# Designing a minibinder against a DUF1499 protein

A phenylalanine on a loop, set between a leucine and a second phenylalanine, marks the binding site on this DUF1499 domain-containing protein from Synechococcales.

Target sequence: MPAAASLLHVAGSVPDTLGLKDGALPTCPSANHCVREDWPLADPIAALAQLQPVVAAMPGTRIETGAEPAATYLHATAESRLFGFIDDLELASDPDHGVLQVRSASRLGDSDLGVNRKRIELLREALLP

Starting minibinder, 63 residues: GGVDNIDVDDLSADTFLELARELGMDSPDIVADVRKAFAILSEEELKIEKYKFIQIYRKAMAQ

The two are predicted to dock like this:
Amino acid sequence: MPAAASLLHVAGSVPDTLGLKDGALPTCPSANHCVREDWPLADPIAALAQLQPVVAAMPGTRIETGAEPAATYLHATAESRLFGFIDDLELASDPDHGVLQVRSASRLGDSDLGVNRKRIELLREALLP
Amino acid sequence: GGVDNIDVDDLSADTFLELARELGMDSPDIVADVRKAFAILSEEELKIEKYKFIQIYRKAMAQ
């Protein structure tokens, strides 16, 4: 059997919130472990493509969907090194509204200790000129 | 030594981190990982993870 990515694996189901619902990433049920934003950008498709290698380089992060160059939706998991807590990062280019939609949410816990906010701010800074 | 006397049921977050450091896992992300686990897992869930970790730790140190 292949080994797990972390040393320990706490249980965490794949959430049913993943993906676009009526063209939008879902709102957060709570701000304590979930961040959801629309980022106004002139070219959201190009922005998503620029972020793909940044996401792939983040610690414990694996792109599950959307690694191809023309992807308009990306889902990545960020797994903590020891206990295997999983955060889901989602990016969706939305050129019709001139935004990149972003969502970062923890699968387990009532608090994320600020990790989801920090993750999306690092991505936002990677897009700055 | 000290690690041979560990009571897994009474393993504190600080002691857990000390053992993780001996495995070379002492970065700020590991500290946050352990703190989150002790904060959000139930007593039963945490006991299971403590036991799994101690087995991994003993195997790594037996070389």

That loop residue is the target's Phe83, and all three binder helices touch it. Each variant below makes changes to the incumbent, the best binder so far, and is compared with it. Structures and outcomes alike are computed, and none has been confirmed by experiment.

## D33Y, V34L, K36T and K52L

Problem: Binder Asp33 hydrogen-bonds to target Ser80 and the backbone of Arg81, Leu82 and Phe83. Binder Val34, Lys36 and Lys52 touch target Phe83, Phe85 and Leu8, respectively. What happens with D33Y, V34L, K36T and K52L?

Solution: The calculation strongly disfavors this variant and cannot place it reliably. Losing the aspartate's hydrogen bonds is a plausible cause, though no change is isolated.

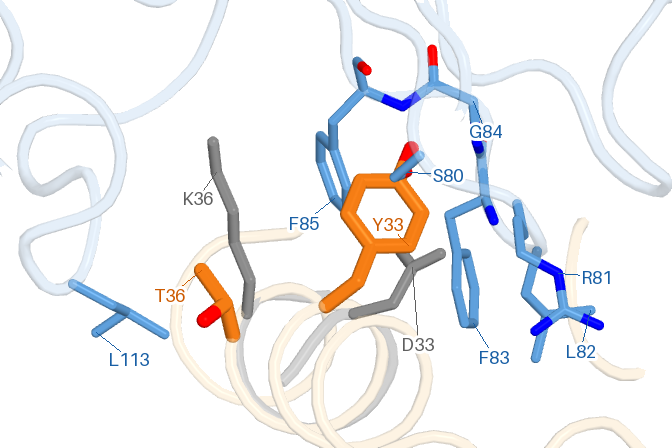
D33Y and K36T overlaid on the earlier pose, with old side chains gray, new ones orange, and target residues, including Ser80 through Phe85, blue. In every panel, a dashed line is a polar contact in that particular model; only those that persist from model to model count as bonds in the text.

## T15R

Problem: Binder Thr15, in helix 1, has no steady contact with the target. What does T15R do?

Solution: It is computed to be highly unfavorable, leaving no dependable pose. The contacts do not explain why.

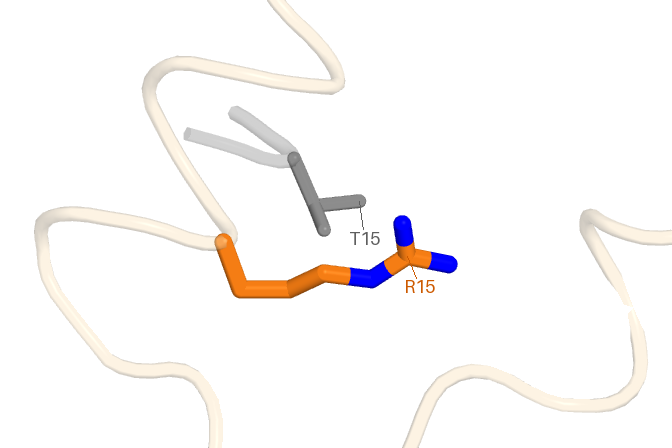
T15R, with no target residue close enough to draw.

## F16M

Problem: Binder Phe16, also in helix 1, rests against target Leu82 and Phe83. How does F16M fare?

Solution: The calculation is about neutral, and the incumbent stays. In a different pose, the methionine touches only target Phe83, suggesting that a flexible hydrophobic side chain can partly stand in for the ring.

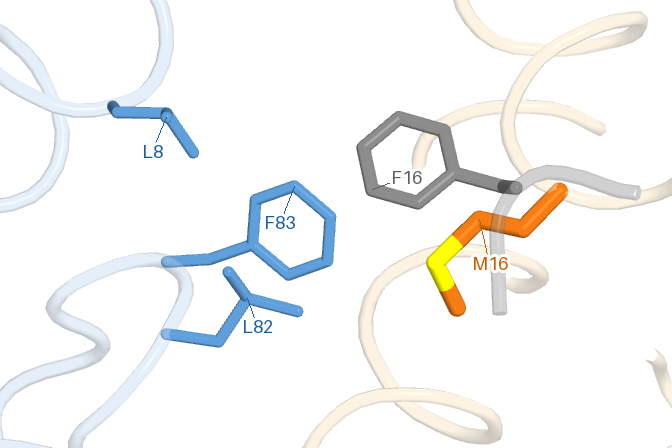
F16M beside target Leu8, Leu82 and Phe83.

## D29Q and A37Y

Problem: In binder helix 2, Asp29 forms a salt bridge with target Arg81, while Ala37 sits against target Phe83 and Phe85. What follows from D29Q and A37Y?

Solution: The pair is disfavored by the calculation. The pose differs, with the glutamine holding no steady contact and the tyrosine meeting target Leu7, Arg81 and Leu82. The lost charge, the added bulk or both could be responsible.

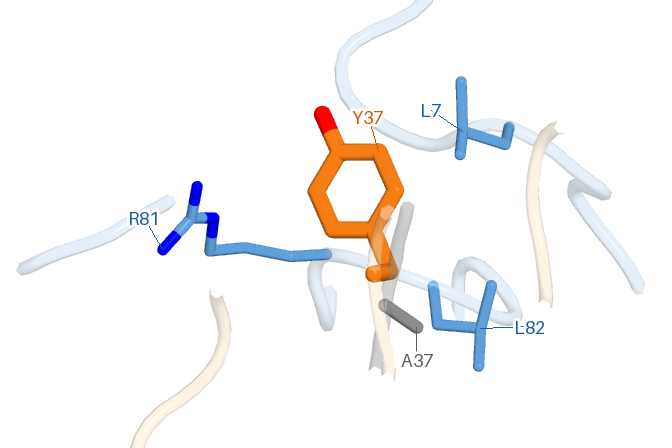
A37Y near target Leu7, Arg81 and Leu82, with the old binder overlaid on the new pose.

## K36E

Problem: Binder Lys36 lies against target Phe85. What if K36E reverses its charge?

Solution: The reversal is computed to be very unfavorable, and no reliable pose emerges. Target Asp87 and Asp112 are nearby, so repulsion between carboxylates is a likely reason.

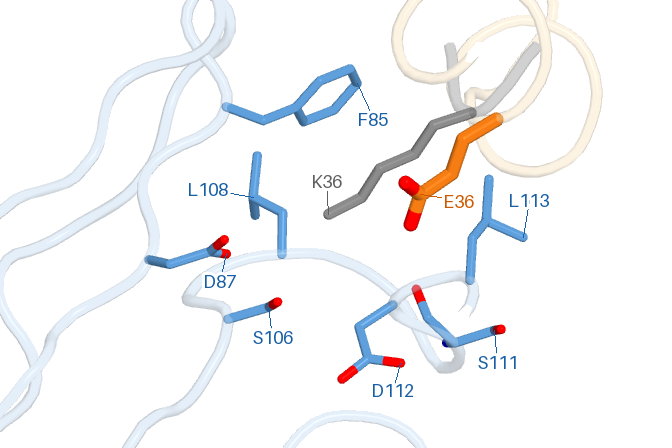
K36E overlaid on the earlier pose, near target Phe85, Asp87, Ser106 and Asp112.

## F16M, S27Q, A32I and A37P

Problem: Binder Phe16 and Ala37 both meet target Phe83, loop residue Ser27 hydrogen-bonds to target Arg81, and Ala32 grazes target Leu113. How do F16M, S27Q, A32I and A37P fare together?

Solution: They are heavily disfavored by the calculation, and the binder's placement becomes uncertain. Proline may disrupt helix 2, since it lacks a backbone hydrogen-bond donor, but the other changes could contribute.

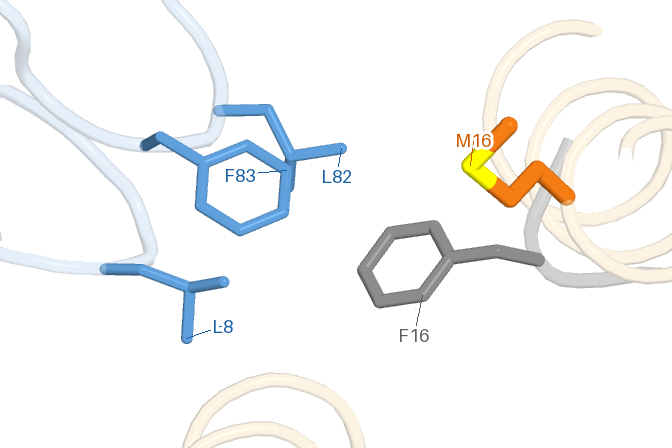
F16M overlaid on the earlier pose, beside target Leu8, Leu82 and Phe83.

## M25E, V34L, K36V and I40W

Problem: Binder loop residue Met25 touches target Leu7 and Leu82. Along helix 2, Val34 meets target Phe83, Lys36 meets target Phe85, and Ile40 meets target Phe85, Leu108 and Gly109. What comes of M25E, V34L, K36V and I40W?

Solution: The set is computed to be very unfavorable, with no trustworthy pose. A charge among leucines or an oversized tryptophan might be costly, but the effects cannot be separated.

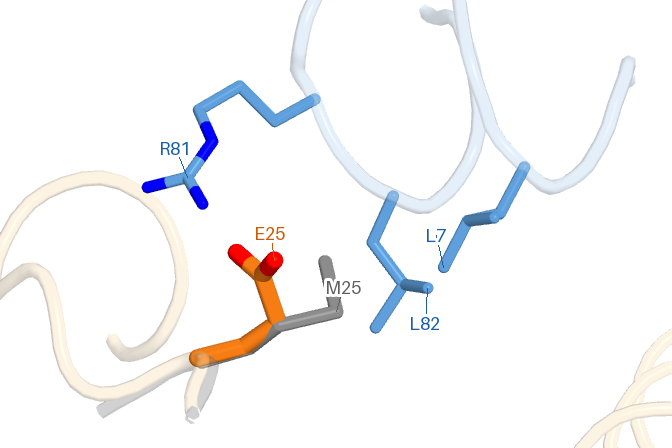
M25E overlaid on the earlier pose, near target Leu7, Arg81 and Leu82.

## A39L and E49K

Problem: Binder Ala39, in helix 2, has no lasting target contact, while Glu49, in helix 3, touches target Leu8, Val10 and Phe83. What do A39L and E49K bring?

Solution: The calculation favors the pair, and both changes enter the incumbent. The leucine brushes target Ser111 and Leu113. The lysine touches target Leu8 and Phe83 and hydrogen-bonds to the backbone of Leu8 and His9. Unlike glutamate, lysine can donate to backbone carbonyls, which may help, although neither change is tested alone.

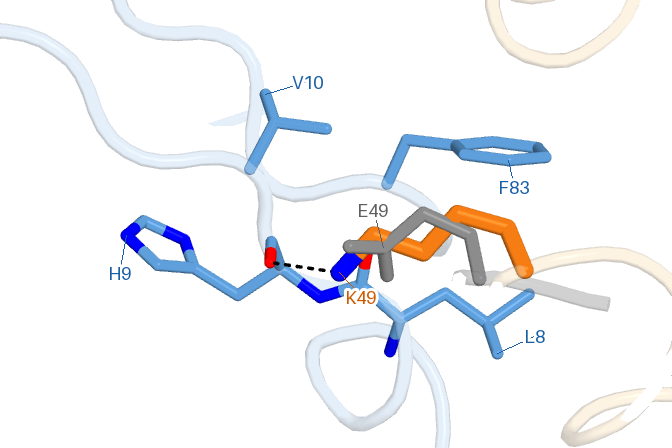
E49K with target Leu8, His9, Val10 and Phe83.

## F16Y and F53M

Problem: Binder Phe16 contacts target Leu82 and Phe83, and Phe53, in helix 3, contacts target Leu8. What is the effect of F16Y and F53M?

Solution: This variant is strongly disfavored by the calculation, which settles on no clear pose. Burying a hydroxyl or removing a ring could each disturb hydrophobic packing.

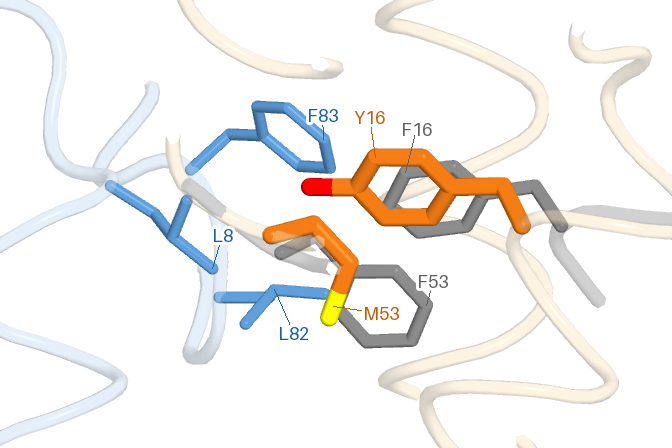
F16Y and F53M with target Leu8, Leu82 and Phe83.

## A32T, K36R, L39K and K52R

Problem: Binder Ala32 and Leu39 skim target Leu113. Binder Lys36 touches target Phe85 and hydrogen-bonds to Ser106 and the Leu108 backbone, while binder Lys52 engages target Leu7 and Leu8. How do A32T, K36R, L39K and K52R compare?

Solution: They are computed to be highly unfavorable. Binder Arg36 forms a salt bridge with target Asp87, but the pose shifts. Binder Phe16 loses target Leu82 and Phe83, and binder Glu43 approaches the like-charged target Asp110. Those costs probably outweigh the new bridge.

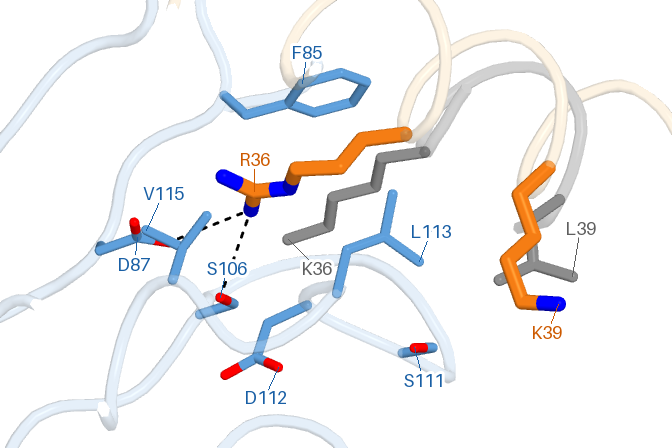
K36R and L39K near target Phe85, Asp87, Ser111 and Leu113.

## S12T and K49Q

Problem: Binder Ser12 lies in a loop without steady target contact, and Lys49 hydrogen-bonds to the target backbone at Leu8 and His9. What happens with S12T and K49Q?

Solution: The calculation disfavors them. The threonine gains no contact. The glutamine touches target Val10 and Phe83 without the backbone bonds, and binder Lys36 loses its bond to target Ser106. These missing hydrogen bonds may matter in this setting.

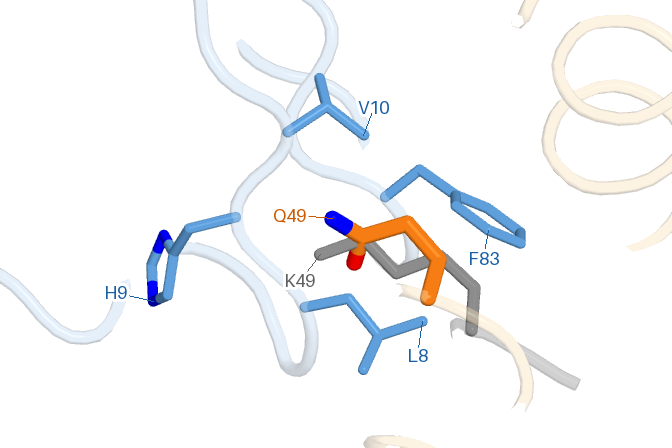
K49Q with target Leu8, His9, Val10 and Phe83.

## D33Q, K36M, K49M and K52Y

Problem: Binder Asp33 hydrogen-bonds to target Ser80 through Phe83, Lys36 to target Ser106 and Leu108, and Lys49 and Lys52 to the target backbone from Leu7 to His9. What results from D33Q, K36M, K49M and K52Y?

Solution: The combination is computed to be very unfavorable and lacks a credible pose. Replacing so many hydrogen-bonding groups at once probably removes what orients the binder.

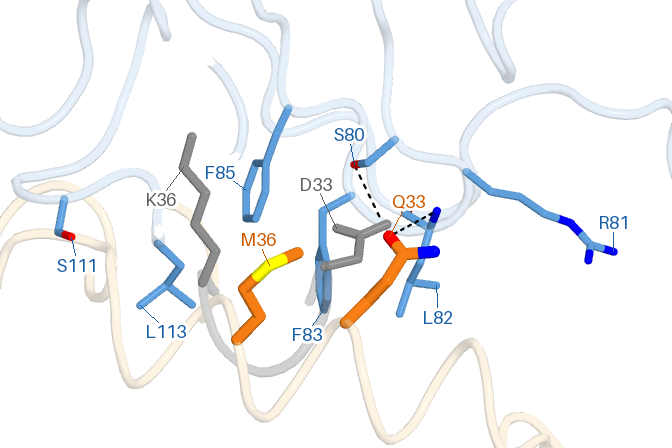
D33Q and K36M near target Ser80 through Phe83, Phe85 and Leu113.

## M25L, D33L, L39S and K52M

Problem: Binder Met25 lightly touches target Leu82, and Leu39 grazes target Ser111 and Leu113. Binder Asp33 and Lys52 hydrogen-bond to the target's Phe83 loop and Leu7 backbone, respectively. How do M25L, D33L, L39S and K52M fare?

Solution: The calculation heavily disfavors them, leaving the pose unresolved. Leucine resembles aspartate in shape but cannot make its hydrogen bonds, so D33L is a reasonable, unproven suspect.

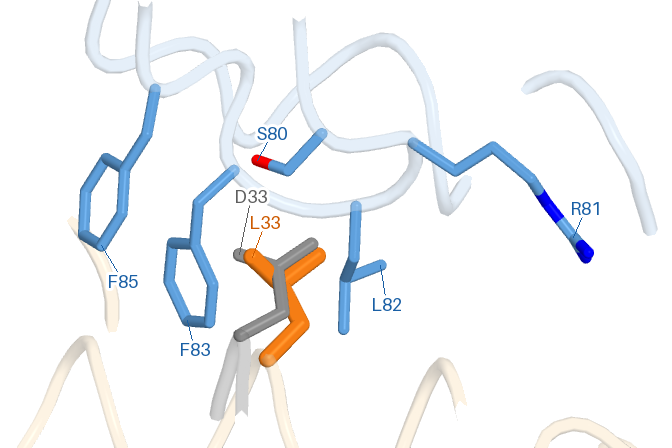
D33L with target Ser80 through Phe83 and Phe85.

## A32I

Problem: Binder Ala32, in helix 2, only just reaches target Leu113. What does A32I do alone?

Solution: It is computed to be favorable and joins the incumbent. The isoleucine settles against target Leu113, and binder Lys36 gains a salt bridge with target Asp87. The larger hydrophobic side chain likely fills space that alanine left open. A32I also appeared in a strongly disfavored set, so a group's outcome need not apply to each member.

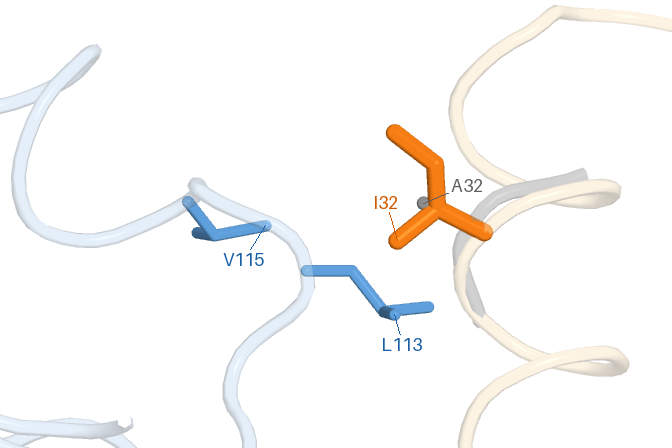
A32I beside target Leu113 and Val115.

## M25F, R35E, K36R and K49Q

Problem: Binder Met25 now touches target Leu7, and Arg35 grazes target Leu113. Binder Lys36 engages target Phe85, Asp87 and Ser106, while binder Lys49 bonds to the target's Leu8 and His9 backbone. What follows from M25F, R35E, K36R and K49Q?

Solution: This variant is favored by the calculation and becomes the incumbent. The phenylalanine spans target Leu7 and Leu82. The arginine keeps its predecessor's partners and adds target Leu113, which the glutamate only brushes. The glutamine again gives up the backbone bonds, but binder Phe53 and Ile56 gain contact with target Leu7.

Broader hydrophobic contact may explain the gain. K36R and K49Q each appeared in a disfavored variant too, and no single change can take the credit.

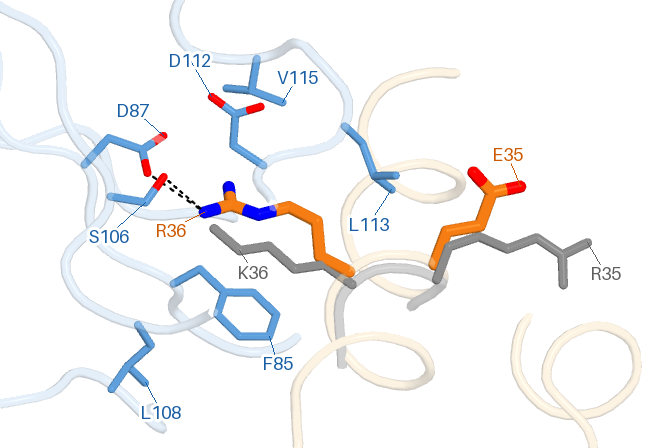
K36R and R35E near target Phe85, Asp87, Ser106 and Leu113.

## F16G and A37I

Problem: Binder Phe16 leans on target Leu82 and Phe83, and Ala37 on target Phe83 and Phe85. What do F16G and A37I do?

Solution: They are computed to be highly unfavorable. The isoleucine keeps alanine's partners, but the glycine has no steady contact, and binder Leu41 and Gln49 lose target Phe83 while binder Phe53 gains it. A cavity at position 16 or crowding at 37 could drive this rearrangement.

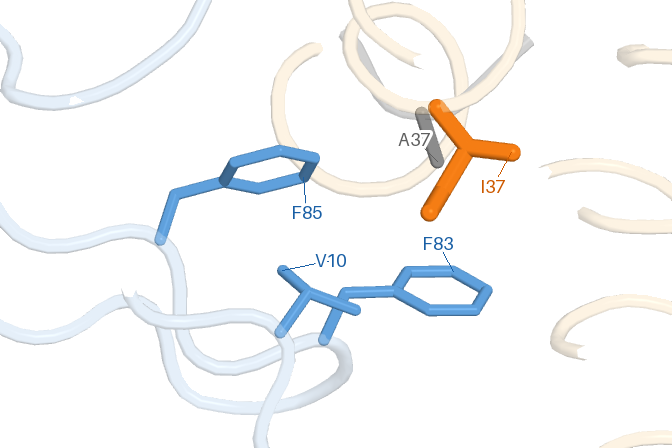
A37I with target Val10, Phe83 and Phe85.

## What this target wants from a binder

The best design carries M25F, A32I, R35E, K36R, A39L and E49Q, and the calculation favors it strongly over the start.

Final sequence: GGVDNIDVDDLSADTFLELARELGFDSPDIVIDVERAFLILSEEELKIQKYKFIQIYRKAMAQ

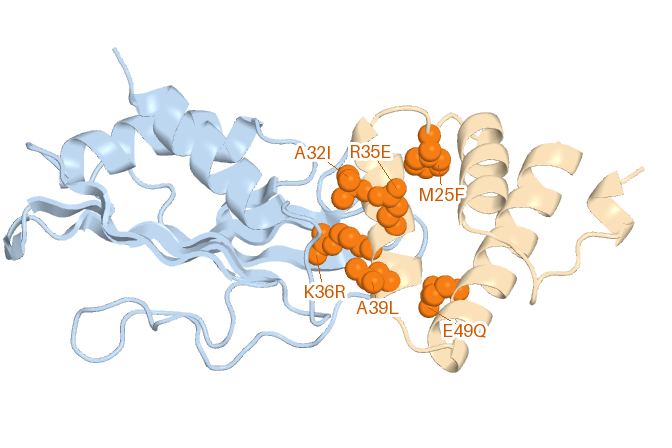
The final complex, with the target pale blue, the binder pale orange and side chains that differ from the start as orange spheres.

The predictions favor a hydrophobic surround for target Leu82, Phe83 and Phe85, supplied by binder Phe16, Ile30, Val34, Ile40, Leu41 and a small Ala37. Binder Phe25, Phe53 and Ile56 extend it to target Leu7. Binder Ile32 and Leu39 cover target Leu113, with isoleucine at 32 the only gain shown in isolation.

Among polar contacts, they favor keeping binder Asp33 against the target's Phe83 loop, binder Ser27 and Asp29 beside target Arg81, and lysine or arginine at binder position 36, facing target Asp87 and Ser106. Binder position 49 can take lysine or glutamine, depending on the accompanying changes.

The clearest things to avoid in the binder are glutamate at 36 and arginine at 15. Every variant replacing Asp33 or Ala37 is also computed to be unfavorable, as are those with glycine or tyrosine at 16, although these changes always come with others.